# Fitting a minibinder to a Klebsiella OmpR/PhoB-type domain

How do you cover a surface where oily and aromatic side chains lie beside arginines and lysines? Nonpolar groups favor burial, while charges need water or a polar partner. This site on an OmpR/PhoB-type domain-containing protein from Klebsiella poses that problem for a 71-residue minibinder.

Target sequence: MLEEESVCHSEPTLYTIEGNIHFCPNENTLRNVIDGRTVTLLSTASECFKILIENQGRVISRDEMKELVWGKRGVIVSSNTFYQNMLNLRRGLKKVGAGKRLISTHYGKGVTIDNGLDITPIVTSVSNCSNL

Starting binder: GKEEFLETIEQLVRQGRYNFQTGVNAAMRAMGISLDDAQEYVFHVLLESDGDDAEEVVRKFRALLDEIERQ

Co-folded model of the target and the binder:
Amino acid sequence: MLEEESVCHSEPTLYTIEGNIHFCPNENTLRNVIDGRTVTLLSTASECFKILIENQGRVISRDEMKELVWGKRGVIVSSNTFYQNMLNLRRGLKKVGAGKRLISTHYGKGVTIDNGLDITPIVTSVSNCSNL
Amino acid sequence: GKEEFLETIEQLVRQGRYNFQTGVNAAMRAMGISLDDAQEYVFHVLLESDGDDAEEVVRKFRALLDEIERQ
Repeated sequence: MLEEESVCHSEPTLYTIEGNIHFCPNENTLRNVIDGRTVTLLSTASECFKILIENQGRVISRDEMKELVWGKRGVIVSSNTFYQNMLNLRRGLKKVGAGKRLISTHYGKGVTIDNGLDITPIVTSVSNCSNL
Repeated sequence: GKEEFLETIEQLVRQGRYNFQTGVNAAMRAMGISLDDAQEYVFHVLLESDGDDAEEVVRKFRALLDEIERQ
């Protein structure tokens, strides 16, 4: 039986990406801390990004991502839904100044985040990343 | 075929009409591939390019097609 997290758990509330980009999964936001550009992602695109970060370096297939984000809730979605969420994420990353190669594709295999990227999890007690 | 697809993509980009749906439609029509294959094909290139530089987009599609044909 898996224990449910109860109080001050260690799950990250913020990820820093190459130092200058902050991703807040609880608020579905990307923020460039140098110039303040901020984007809100689709909530499911944000979930896709969190999964890619937590599995950095591993290629995650379209079907696995569909299961992890939608299938776990009993929701069946088309492949188009996956592609639109990944493109939403890519556009959001571009808008805040992240490089276009942060998320890589492997044709026929899936998507990944390269292990060479500096992504640092931060655990905070504050729920609103913009107030840090 | 392949060259017809690449010409269509170049025209779409230069006209400002290239996007996921128009790319998918072009791939299916020109190359006769399935919806599923066309989606993955266009997604791969869209994720790794800005989609407003016709030369870059055509180059990436050509490189991907050449790789698929080797398999």

All structures and binding effects here are inferred by computation, not observed in experiments. Each round mutates the working design, the best so far, and is compared with it. Residues belong to the binder unless assigned to the target.

## Round 1: L64K

Q: What does L64K, a lysine in helix 4, do?

A: Computed binding holds level. Both side chains rest against target Y107, so lysine's carbon stem may stand in for leucine. L64 stays.

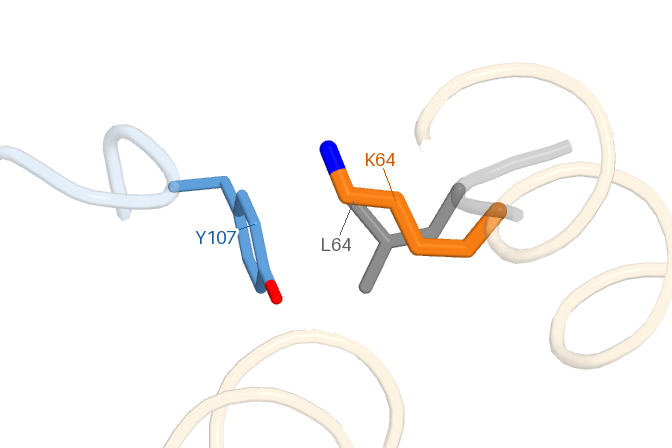
L64K beside target Y107, with the old side chain gray, the new one orange and the target blue. Here and below, any dashes link polar atoms that lie close in one sampled model; the text follows the consensus of the predictions, so the two can differ.

## Round 2: E48Q/S49I

Q: How does the end of helix 3 take E48Q/S49I?

A: Computed binding is about the same. E48's hydrogen bond to the backbone of target T105 goes, as does the one from S49's backbone to target R90. Neither seems essential, and the working design stands.

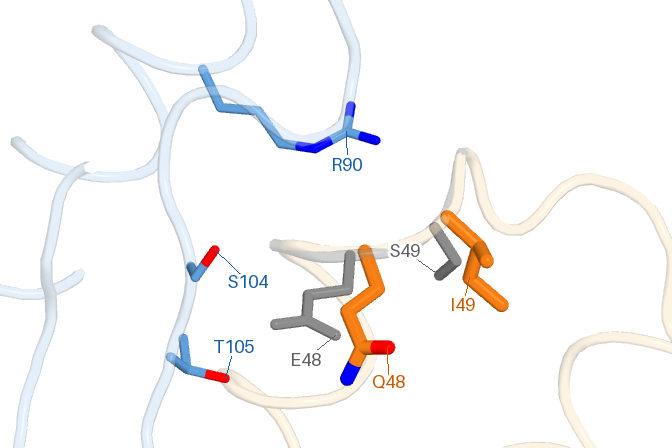
E48Q/S49I near target R90, S104 and T105.

## Round 3: E40L

Q: What if E40L removes a charge from helix 3?

A: There is little change in computed binding. Leucine gives up a hydrogen bond to the backbone of target G108 but lies against target Y107 and G108, perhaps an even trade. E40 stays.

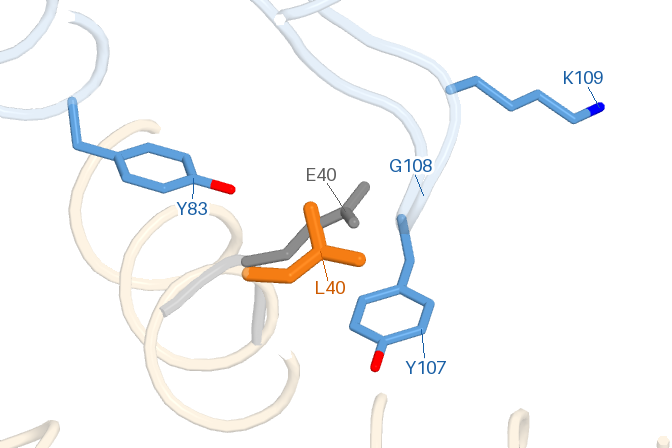
E40L with target Y83, Y107 and G108.

## Round 4: D36Y/E40L

Q: And with a tyrosine one turn earlier, in D36Y/E40L?

A: Computed binding goes down, and the pair is dropped. Y36 leans on target R62, where aspartate forms a salt bridge. Since E40L alone is neutral, D36Y is implicated, possibly because its bulky ring fits poorly.

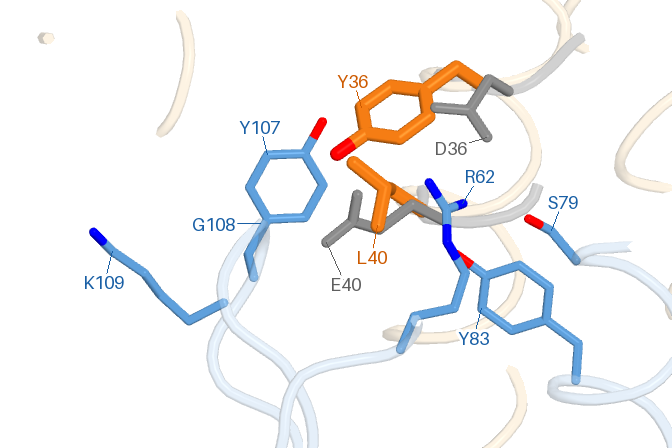
D36Y/E40L with target R62, Y83 and Y107.

## Round 5: L47M

Q: What comes of L47M, from branched to unbranched in helix 3?

A: Computed binding goes up. Methionine retains leucine's contacts with target R90, I103 and T105 and also reaches target M86 and L87. Its longer, flexible chain probably fills this nonpolar patch better. L47M joins the working design.

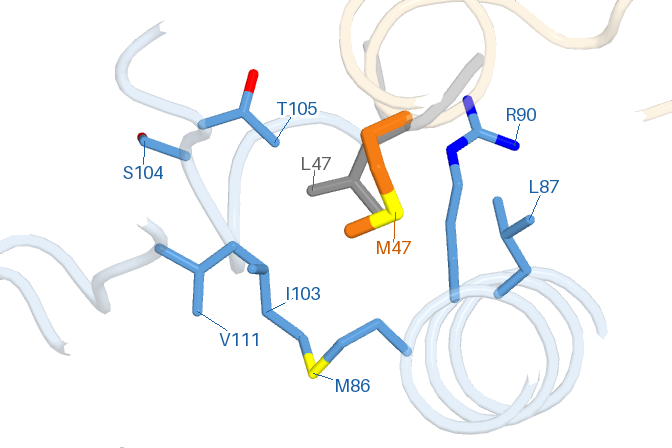
L47M among target M86, L87, R90, I103 and T105.

## Round 6: F43V/M47V

Q: How do two valines in helix 3, F43V/M47V, fare?

A: Computed binding goes down sharply. Unlike F43, V43 misses target F82, M86, T105 and V111, while V47 shifts toward target R91 and K94. The short side chains apparently let the binder slip, though neither can be blamed alone. Both are discarded.

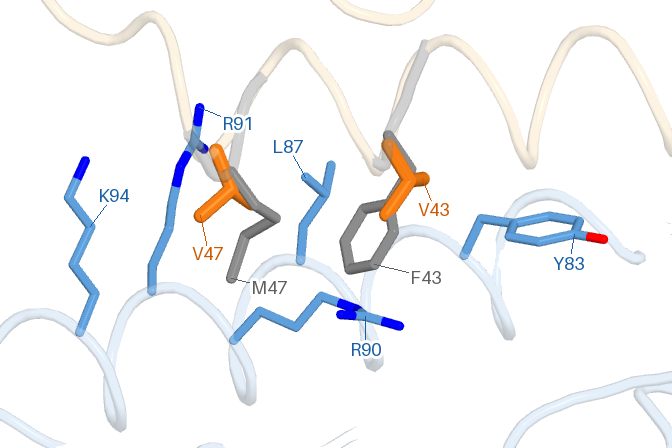
F43V/M47V near target Y83, L87 and R90, with the old binder laid onto the new pose.

## Round 7: D37L/S49Y

Q: What follows from the larger side chains of D37L/S49Y?

A: Computed binding hardly moves, and neither is kept. Position 37 only grazes target Y107 either way, and Y49 brushes target R90 without serine's backbone hydrogen bond. These helix 3 positions look peripheral.

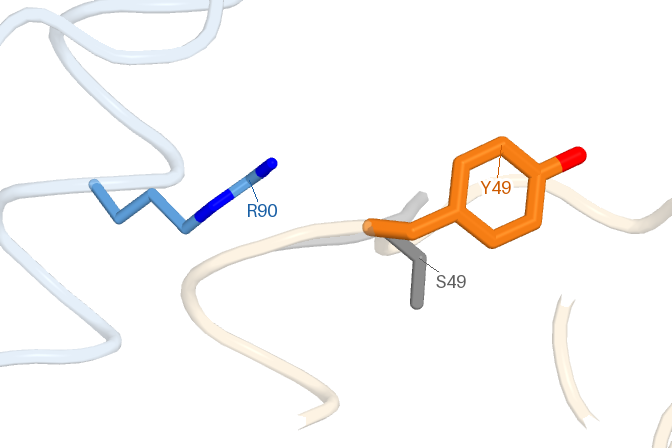
S49Y beside target R90.

## Round 8: E40Q

Q: What happens when E40Q turns an acid into an amide?

A: Computed binding stays level, so E40 remains. Glutamine still touches target Y107 but lacks glutamate's hydrogen bonds to the target's Y83 and G108 backbone, suggesting that those bonds add little.

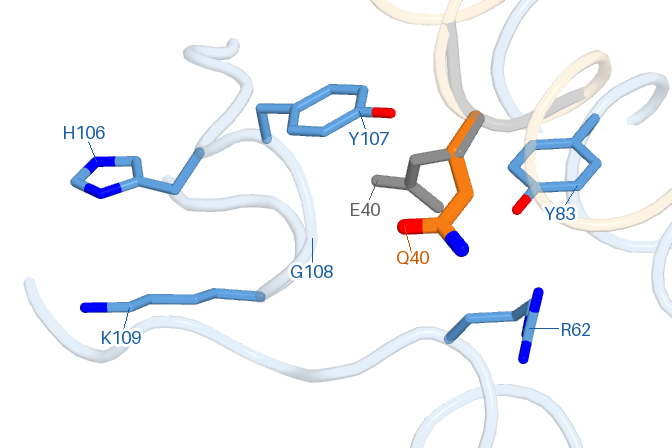
E40Q with target Y83, Y107 and G108.

## Round 9: Y41I/D50M

Q: Where does Y41I/D50M, in helix 3 and the following loop, lead?

A: Up goes computed binding, and both mutations are carried forward. I41 maintains tyrosine's contact with target Y107. M50 exchanges salt bridges to target R90 and K94 for packing against target R90, R91 and K94. Their long carbon stems may suit methionine, but the two mutations' shares cannot be separated.

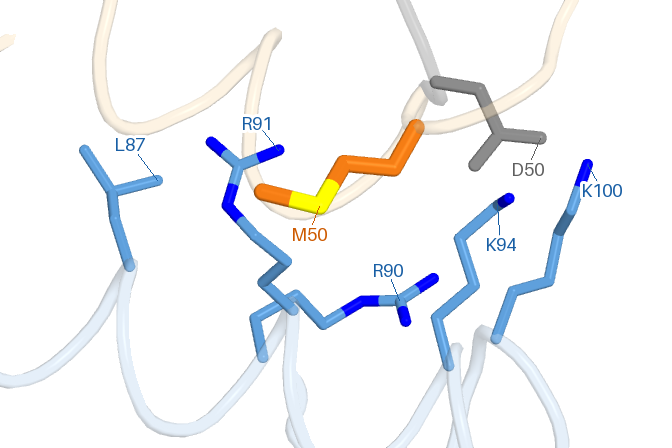
D50M with target R90, R91 and K94.

## Round 10: D36R/M47W

Q: What about a reversed charge and an indole ring, D36R/M47W?

A: The pair sends computed binding down and is set aside. R36 puts a positive charge beside target R62, ending the salt bridge. W47 gains a hydrogen bond to the backbone of target I103 but loses target L87. Repulsion, altered packing or both could be responsible.

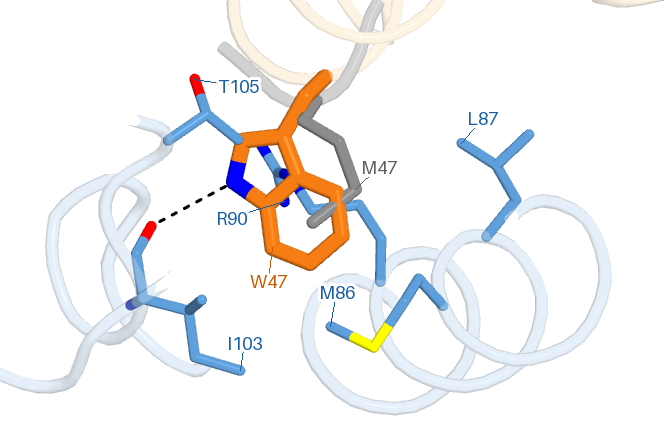
M47W among target M86, L87, R90 and I103.

## Round 11: F43M/M50Q

Q: How does the working design respond to F43M/M50Q?

A: Computed binding goes far down, so neither is adopted. M43 loses the ring's contacts with target F82, T105 and V111. Q50 leaves target R90, R91 and K94 for target K100. Packing thins in two places, and either may matter.

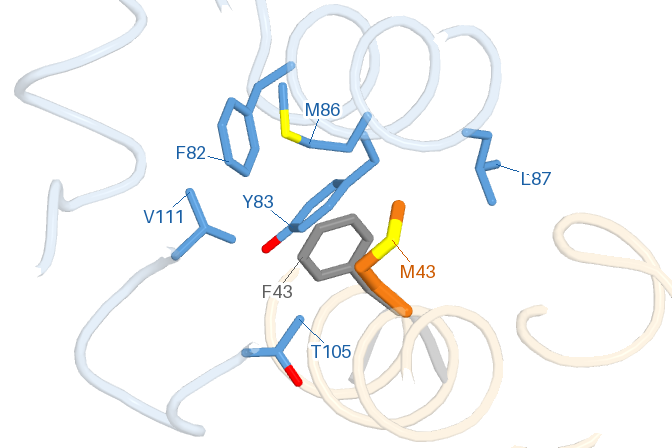
F43M with target F82, Y83, T105 and V111.

## Round 12: D36S

Q: What does a small, neutral side chain do in D36S?

A: Computed binding is essentially unchanged, and D36 stays. Serine scarcely reaches target R62, so the salt bridge appears dispensable. Its loss alone is therefore unlikely to explain round 4.

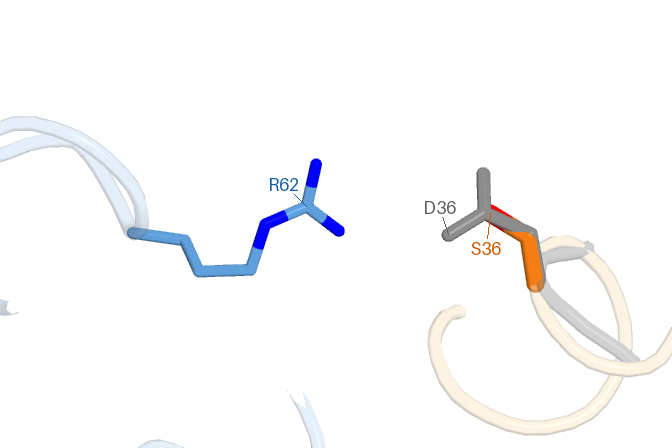
D36S beside target R62.

## Round 13: Q39I/M47Y

Q: What is the effect of Q39I/M47Y in helix 3?

A: Computed binding goes down steeply, and the pair is rejected. I39 adds target S79 to the existing contact with target Y83, while Y47 loses target M86 and L87. A rigid ring may fit less well than methionine, although Q39I could contribute.

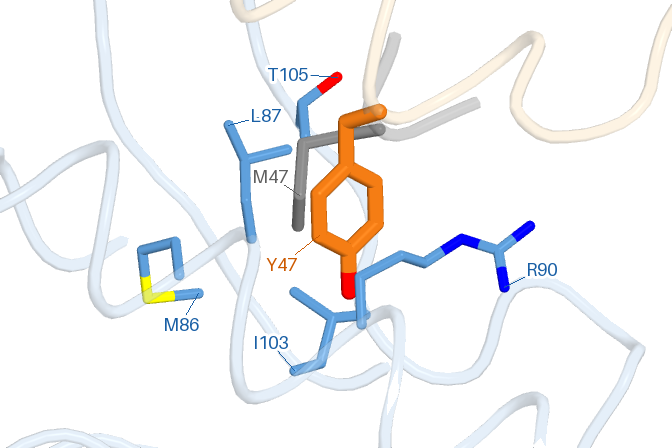
M47Y with target M86, L87 and R90.

## Round 14: Q39Y/H44V

Q: Suppose Q39Y/H44V adds one ring and removes another?

A: Computed binding remains about where it is. Y39 touches target S79 and N80 as well as Y83. V44 still meets target T105 and Y107, without histidine's hydrogen bond to the former. The effects may be small or may cancel; neither mutation is kept.

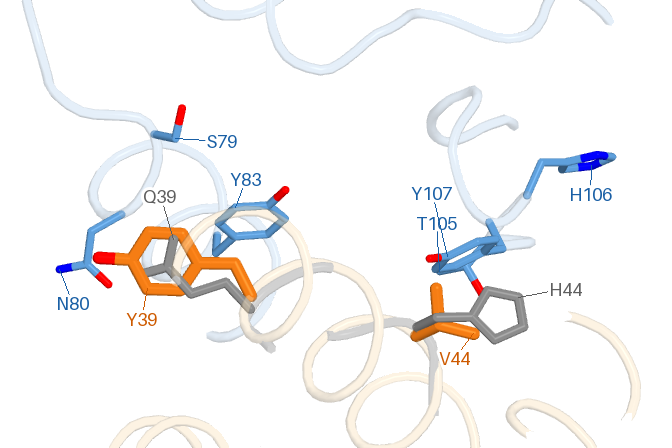
Q39Y/H44V with target S79, N80, Y83, T105 and Y107.

## Round 15: E40Q/L46M

Q: What results when glutamine returns in E40Q/L46M?

A: Computed binding goes up, and both enter the working design. Q40 stays on target Y107 but loses the hydrogen bond to target G108. M46, in helix 3, touches target L87 as leucine does. Round 8 hints that L46M matters more, but it uses an earlier design, and the contacts do not explain the gain.

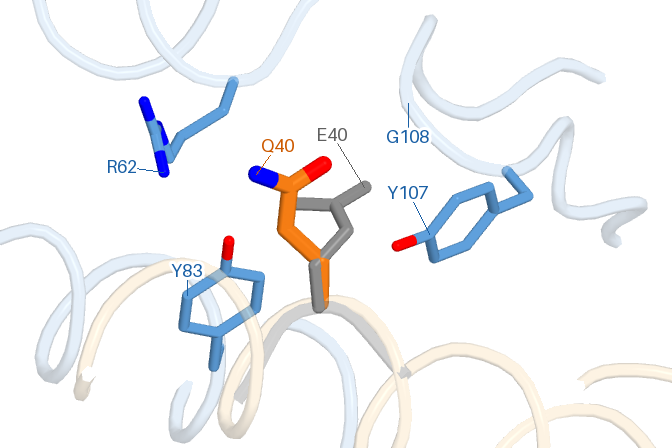
E40Q near target R62, Y83, Y107 and G108.

## Round 16: M47V/M50S

Q: What if M47V/M50S replaces two methionines?

A: Computed binding goes down, so both methionines stay. V47 falls short of target M86 and L87. S50 makes a backbone hydrogen bond to target K94 in place of packing along target R90, R91 and K94. Lost reach at either position is a plausible cause.

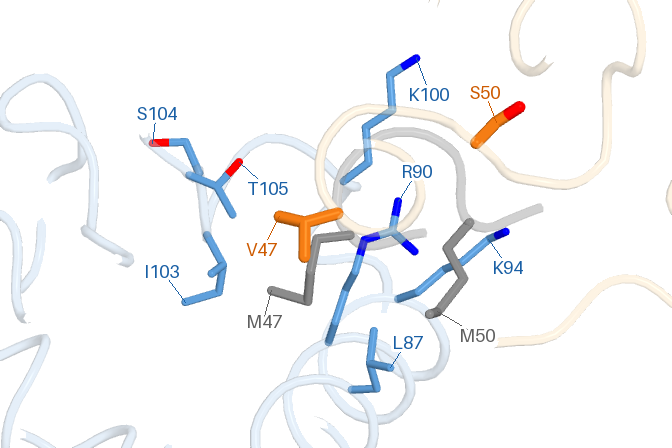
M47V/M50S with target L87, R90 and K94.

## Round 17: F20E/D37W

Q: How does F20E/D37W, spanning helices 2 and 3, turn out?

A: Computed binding goes down by a large margin, and the pair is left out. E20 loses phenylalanine's contact with target Y83 and sets a charge against nonpolar target L87. That probably outweighs W37's new hydrogen bond to target Y107, though neither mutation is tested alone.

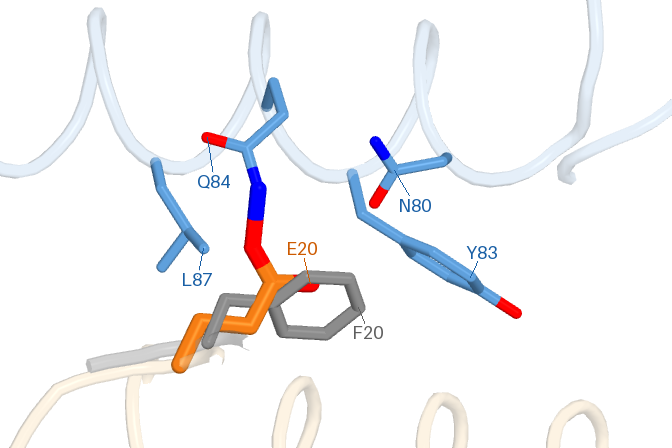
F20E with target Y83 and L87.

## What this target wants

The best design carries E40Q/Y41I/L46M/L47M/D50M. Its computed binding is far above the starting binder's, and its interface is predicted with confidence.

Final binder: GKEEFLETIEQLVRQGRYNFQTGVNAAMRAMGISLDDAQQIVFHVMMESMGDDAEEVVRKFRALLDEIERQ

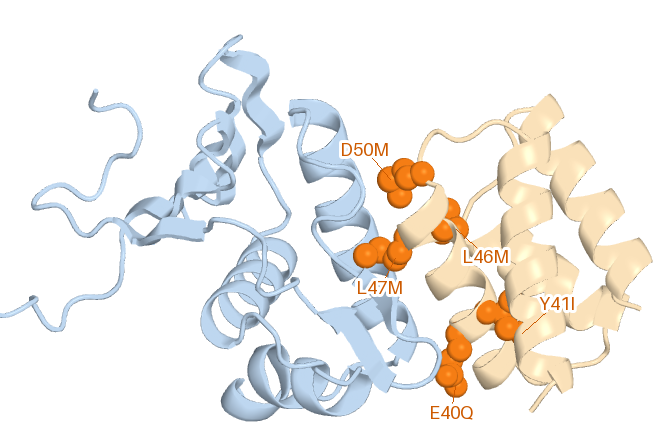
The final complex, with the target pale blue, the binder pale orange and side chains that differ from the start as orange spheres.

The predictions favor a nonpolar face centered on helix 3. F43 spreads its ring across target F82, Y83, M86, L87, T105 and V111, with F20 and M46 also covering target L87. Flexible methionine at 47 has the clearest support. Another methionine at 50, favored together with I41, lies along target R90, R91 and K94. Q40, I41, H44, L64 and I68 surround target Y107, where several substitutions are tolerated.

Variants that shrink 43 or 47, put a ring at 47, replace M50 with a polar residue or charge position 20 all lower predicted binding, though each comes from paired mutations. At 36, the predictions favor aspartate or serine over bulky or positive side chains. Overall, they reward well-fitted nonpolar packing more than any single hydrogen bond or salt bridge.